Researcher: The target is oligoribonuclease: MSTHDNDDKPVRLLWVDTETTGLDPRKDPILEIGMIATGPDLKPVDDGFHTTVHWEGKPSEFIQGMHGPNGLLAECAQPSAPHMFAAALSARDYVVRHLGQGVRLLPAGSTVRFDRDMLDSWMPGVLDGCSHRSLDISAVCEAVRMWNPAALPGMEPSTDHRVMHCLADTLRYAHAYRGLICSIG

The starting binder is: MPGAREYVMTFKRDMAERNLDVERDERFKSLAERLGREAENGELSKSHRRGLLRIFEKAKEIGKEEAIDALERIVEKVENGDDSLDDLFRRR

The two are predicted to dock like this:
Amino acid sequence: MSTHDNDDKPVRLLWVDTETTGLDPRKDPILEIGMIATGPDLKPVDDGFHTTVHWEGKPSEFIQGMHGPNGLLAECAQPSAPHMFAAALSARDYVVRHLGQGVRLLPAGSTVRFDRDMLDSWMPGVLDGCSHRSLDISAVCEAVRMWNPAALPGMEPSTDHRVMHCLADTLRYAHAYRGLICSIG
Amino acid sequence: MPGAREYVMTFKRDMAERNLDVERDERFKSLAERLGREAENGELSKSHRRGLLRIFEKAKEIGKEEAIDALERIVEKVENGDDSLDDLFRRR
Repeated sequence: MSTHDNDDKPVRLLWVDTETTGLDPRKDPILEIGMIATGPDLKPVDDGFHTTVHWEGKPSEFIQGMHGPNGLLAECAQPSAPHMFAAALSARDYVVRHLGQGVRLLPAGSTVRFDRDMLDSWMPGVLDGCSHRSLDISAVCEAVRMWNPAALPGMEPSTDHRVMHCLADTLRYAHAYRGLICSIG
Repeated sequence: MPGAREYVMTFKRDMAERNLDVERDERFKSLAERLGREAENGELSKSHRRGLLRIFEKAKEIGKEEAIDALERIVEKVENGDDSLDDLFRRR
């Protein structure tokens, strides 16, 4: 357990999503990073952060099917796409901006352990100073599925697998779950 | 994560693109070669990789010579199995 978690600071959620060439943090590079900071009310406090990461490798058939039609592979292949350290610096700048506001910055997302693992593998240091804990909406979803399945939201997620659209989906689910939890009394 | 050798090569490429003229600097090239040899002998720790990102982040602020000094400290830490980063930019 980290001693850097300071509970007397106001909480700010850092919603994180990544798109990658696969599921293995050791082998599959990051193609896209999205971040949105919110308060506990789940309202964004700024315009968020987005970057692609330069990549010109040969995608698997699966990745071609997912990220060819949505344009991500083409964006990552552009000469103007930032390379790994430049993209990491931009992500770090967004994180540091929020840490500098005297908040406890808590990573959040859907299966956010995956995104933390990818960032820690490819871009260690980007999340330094954030809480070691996470708010994982997929865990909340599983709890609702087990303990109150009638309350599961009937929303359809976006299918384009772009980070800012995926984060918008995650926030919609988070709002629904927040409403459910706040009604318990 | 990529293998440690590839991580070092990516660092070299990105530092060269920082417009600090490091790619022709003999000291930078020698340090990157030493780091590459250590990466082939074993993994760069998460702390060492974090240090490389900090050097990249600070390089324009501190300038070429201080960035290369910090790289030398990272290389020495890798060679000695030292995971600390508390003296990476001590001159700043």

Modeller: All structures and binding outcomes here are computed predictions, not measurements.

Researcher: Binder Y7, in helix 1, rests against target M84 and F85. What does Y7F do?

Modeller: It is predicted to be neutral, so Y7 stays. The binder shifts, and F7 retains target F85 but not M84. The hydroxyl seems dispensable here.

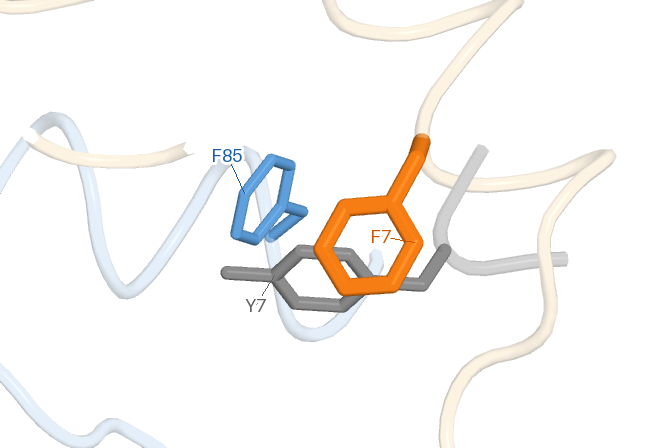
Y7F near target F85, with the old side chain gray, the new one orange and target residues blue. Dashes in these pictures mark polar contacts in a single prediction; some don't hold up in repeat predictions, and the text doesn't count them.

Researcher: In helix 3, binder F56 covers target F85, A86 and L89. How about F56R?

Modeller: Predicted binding hardly changes, and the starting design stands. In a shifted pose, R56 forms a salt bridge with target D93, perhaps offsetting the lost nonpolar contacts.

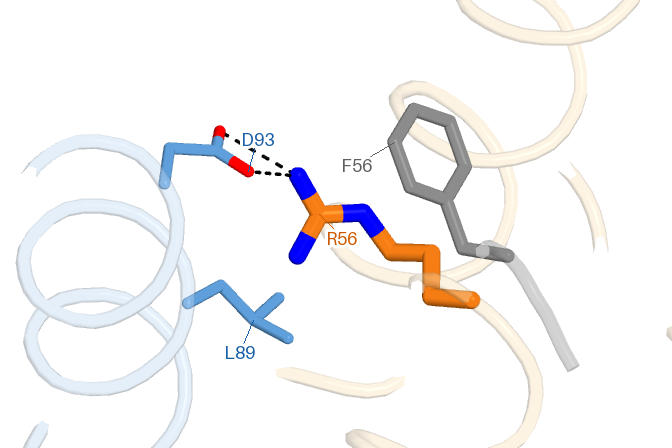
F56R with target L89 and D93.

Researcher: Binder E57 touches target L89, close to the like-charged D93. And E57L?

Modeller: It comes out behind in the prediction. The binder cannot be placed reliably, so contacts don't explain why removing an apparent repulsion fails to help.

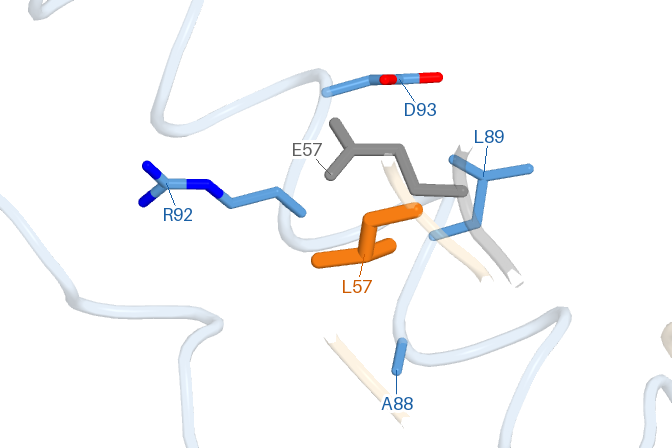
E57L with target A88, L89, R92 and D93.

Researcher: Binder F11 meets target F85, and binder R49 meets target P124. What about F11Y/R49M?

Modeller: The pair is predicted to be strongly deleterious. No dependable pose emerges, and neither mutation can be blamed alone.

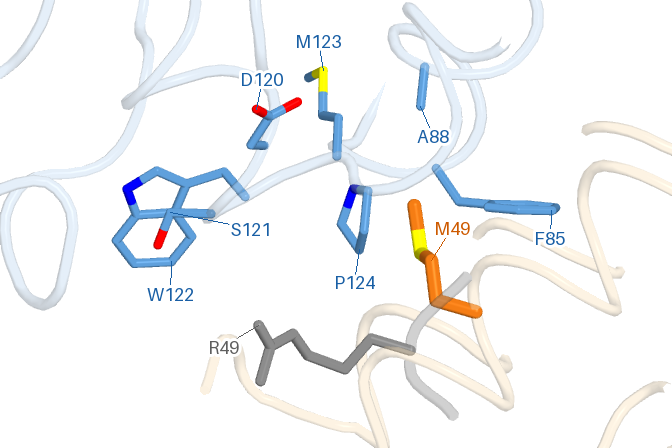
R49M with target F85, A88 and D120 through P124.

Researcher: What if only that F85 contact changes, with F11S?

Modeller: That is predicted to weaken binding greatly. The pose is uncertain, but both replacements of F11 add polarity, suggesting a need for a nonpolar side chain.

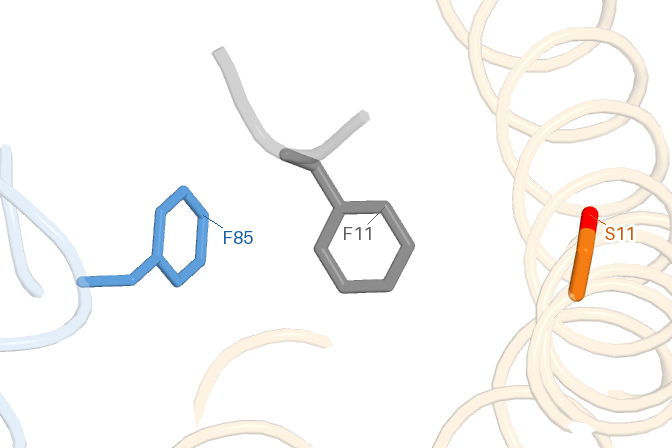
F11S with target F85.

Researcher: Binder D14 touches target F85 and hydrogen-bonds to its backbone. How does D14E fare?

Modeller: It is predicted to be beneficial and becomes the best design so far. The longer E14 reaches target L89, and the binder shifts, bringing its E6 against target H83 and F85 and its K46 against target P124. These gains may outweigh the losses, which include binder R13's hydrogen bond to target H83.

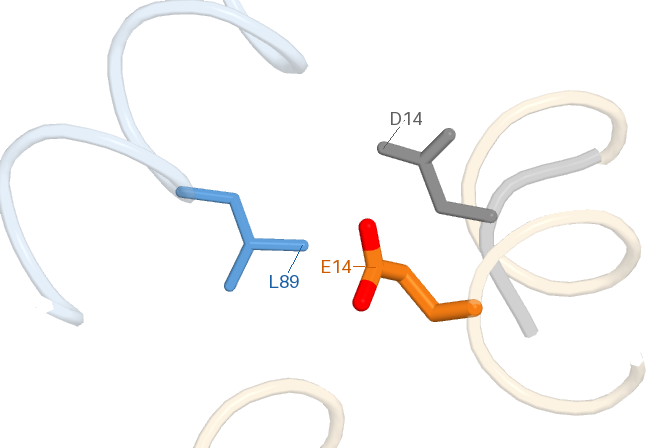
D14E with target L89.

Researcher: Binder E57 now touches target V96 and forms a salt bridge with target R92. What does E57K do?

Modeller: Predicted binding weakens. K57 keeps target V96 and pairs with target D93 instead, apparently a poor substitute for the R92 bridge.

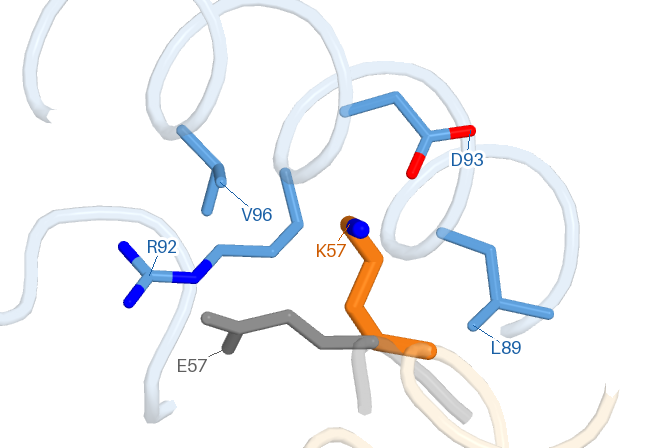
E57K with target L89, R92, D93 and V96.

Researcher: And Y7F/E57K, which also alters the binder ring lying against target F85?

Modeller: It falls far behind in the prediction, with no reliable pose. Y7F seems to add to the cost of E57K, despite being neutral in the starting design.

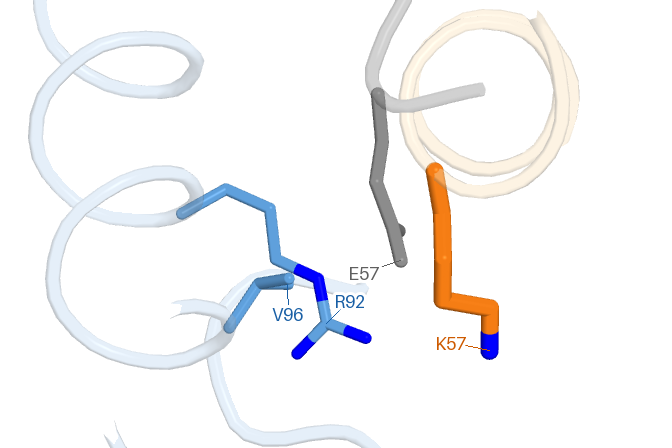
E57K with target R92 and V96.

Researcher: Binder T10 sits against target F85 and A86. What happens with T10Y?

Modeller: It is predicted to be deleterious. Y10 hydrogen-bonds to target H83 and keeps A86 but leaves F85, while binder E6 loses target H83 and F85. The ring may be too bulky here.

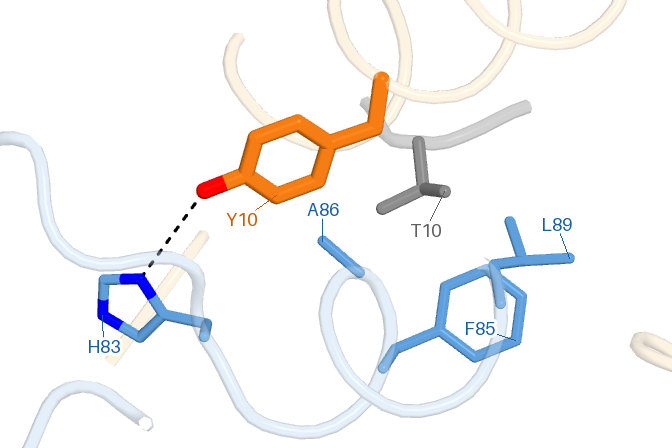
T10Y with target H83, F85, A86 and L89.

Researcher: Binder L53 nestles among target F85, A88, L89, R92, G125 and V126. How about L53F?

Modeller: It is predicted to weaken binding sharply. There is no trustworthy pose, but a pocket that encloses leucine plausibly lacks room for a rigid ring.

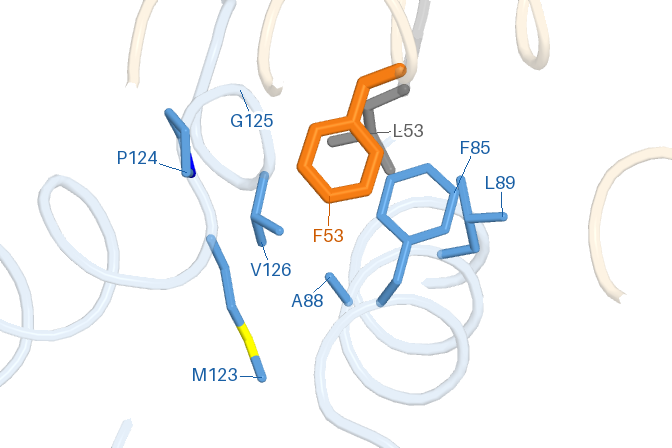
L53F with target F85, A88, L89 and M123 through V126.

Researcher: Binder R50 touches target P124 and G125 and pairs with D128, while binder F56 lies on target F85 and L89. What about R50K/F56Q?

Modeller: This round comes out behind in the prediction. Both positions keep their partners, and binder E6 trades target F85 for a hydrogen bond to H83. The contacts reveal neither a clear cause nor which mutation matters.

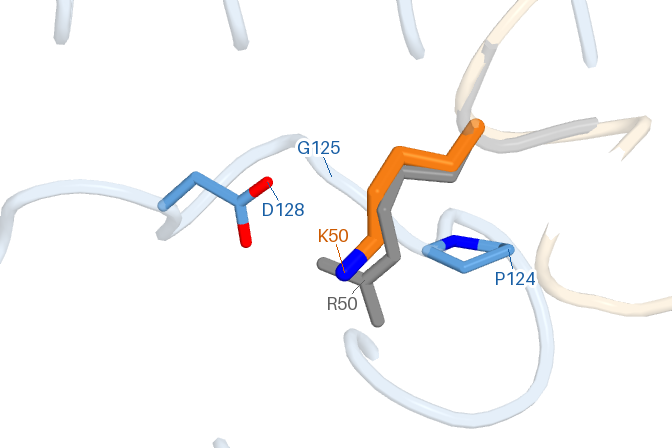
R50K with target P124, G125 and D128.

Researcher: T10D/A32M changes binder T10, on target F85 and A86, and binder A32, in helix 2 with no stable target contact. What is the result?

Modeller: The pair is predicted to strengthen binding and joins D14E in the best design so far. D10 touches target H83 and F85 and hydrogen-bonds to the backbone of F85 and A86. These lie at the start of a target helix, where free backbone NH groups suit a carboxylate. Binder F11 and E14 also gain contact with target F85. M32 makes no lasting target contact, so D10 is the likelier contributor, though this round cannot separate them.

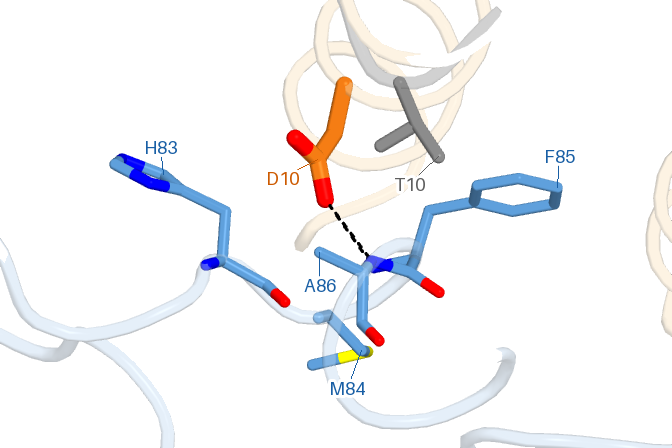
T10D with target H83, M84, F85 and A86.

Researcher: Binder E14 now lies against target F85 and A86. And E14F?

Modeller: It is predicted to be highly deleterious. F14 touches the same residues, but binder D10 loses its hydrogen bond to the target A86 backbone. The ring may disturb that neighbouring anchor.

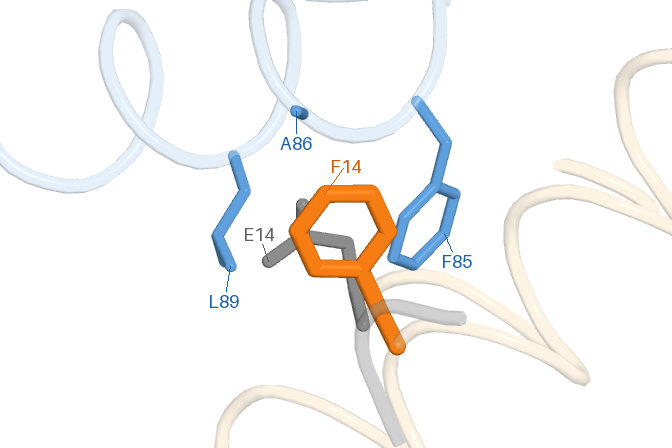
E14F with target F85, A86 and L89.

Researcher: Binder K46 reaches target S121 and P124. What does K46Y do?

Modeller: The prediction puts it behind. Y46 keeps only target P124, so a flexible, charged side chain may fit this edge better.

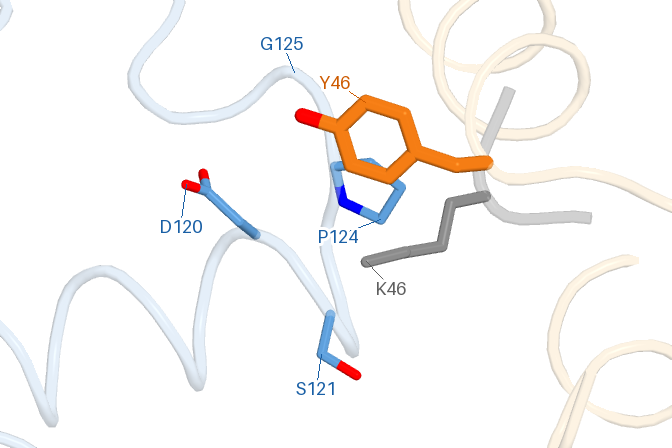
K46Y with target D120, S121, P124 and G125.

Researcher: Binder L52 only grazes target F85. How does L52V fare?

Modeller: Predicted binding is much weaker. V52 does contact target F85, so the interface offers no explanation. Valine's lower helix propensity, or altered packing within the binder, might be responsible.

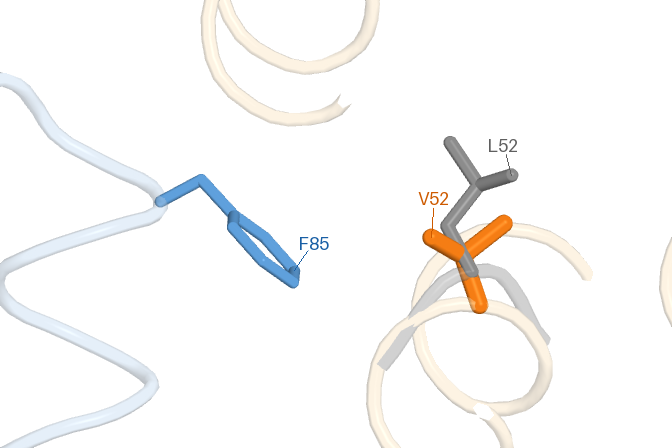
L52V with target F85.

Researcher: Binder R50 still touches target P124 and G125 and bridges to D128. What about R50Q?

Modeller: It comes out far behind in the prediction. Q50 keeps all those partners, but a hydrogen bond replaces the salt bridge, so charge probably matters. Lysine kept the bridge earlier, though its effect was entangled with F56Q.

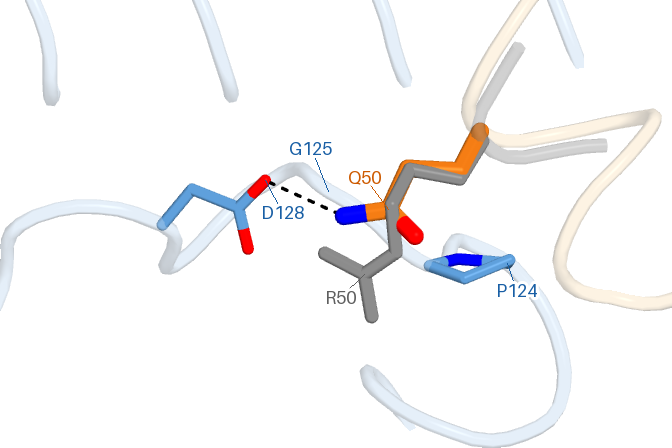
R50Q with target P124, G125 and D128.

Researcher: Binder F56 rests on target F85 and L89. What happens with F56A?

Modeller: It comes out ahead in the prediction and is carried forward. A56 still touches both residues. Binder R18 gains target L89 and a salt bridge with D93, and binder L53 regains target A88, although binder Y7 loses target M84. A small side chain may let the helices settle closer, which the longer arginine and glutamine would not.

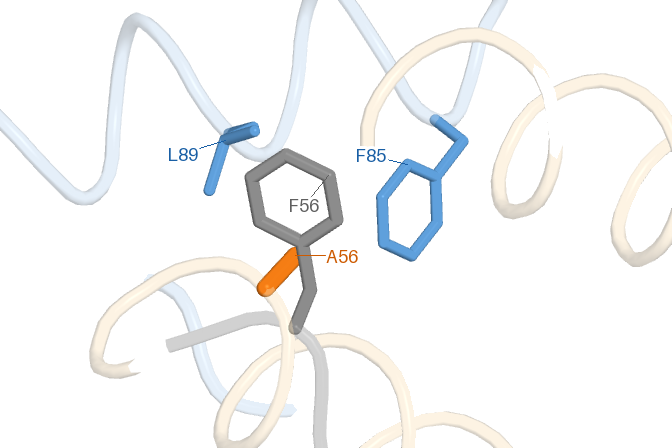
F56A with target F85 and L89.

Researcher: Binder D10 bonds to the backbone of target F85 and A86, and binder E14 touches both and target L89. What does restoring the starting residues with D10T/E14D do?

Modeller: It is predicted to weaken binding greatly. T10 touches target H83 and keeps the backbone bond to F85 but not A86, and D14 also loses target A86. Since binder M32 remains, this supports the importance of D10 and E14 as a pair.

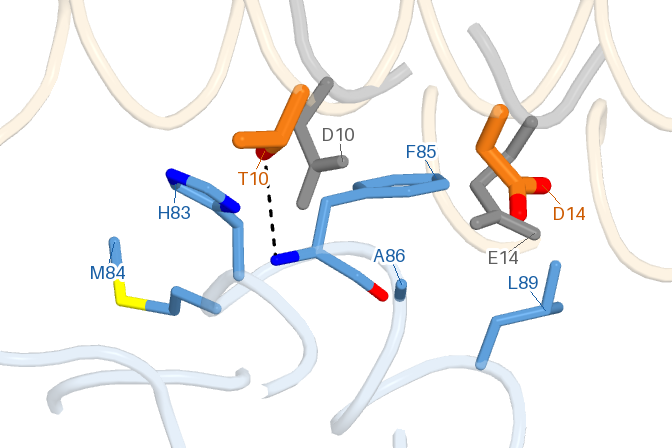
D10T/E14D with target H83, M84, F85, A86 and L89.

Researcher: Which design is best overall?

Modeller: The one carrying T10D/D14E/A32M/F56A, which is far ahead of the start in the prediction and has a confidently modelled interface: MPGAREYVMDFKREMAERNLDVERDERFKSLMERLGREAENGELSKSHRRGLLRIAEKAKEIGKEEAIDALERIVEKVENGDDSLDDLFRRR

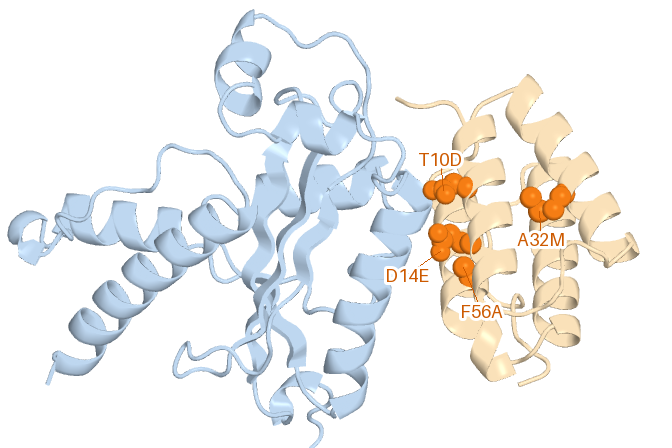
The final complex, with the target pale blue, the binder pale orange and side chains that differ from the start as orange spheres.

Researcher: What does this target want from a binder?

Modeller: The predictions favor nonpolar packing around target F85 and L89, ringed by polar anchors. On binder helix 1, that means aspartate at 10 to cap the target helix at F85 and A86, phenylalanine at 11, and glutamate at 14. On helix 3, they favor leucine at 52, leucine in the pocket at 53 and a small residue at 56. Around these, charges are matched: binder R50 and R54 with target D128, binder E57 with target R92, and binder R18 with target D93.

They disfavor aromatic rings at binder positions 10, 14, 46 and 53, serine at 11, valine at 52, and losing either the positive charge at 50 or the negative charge at 57.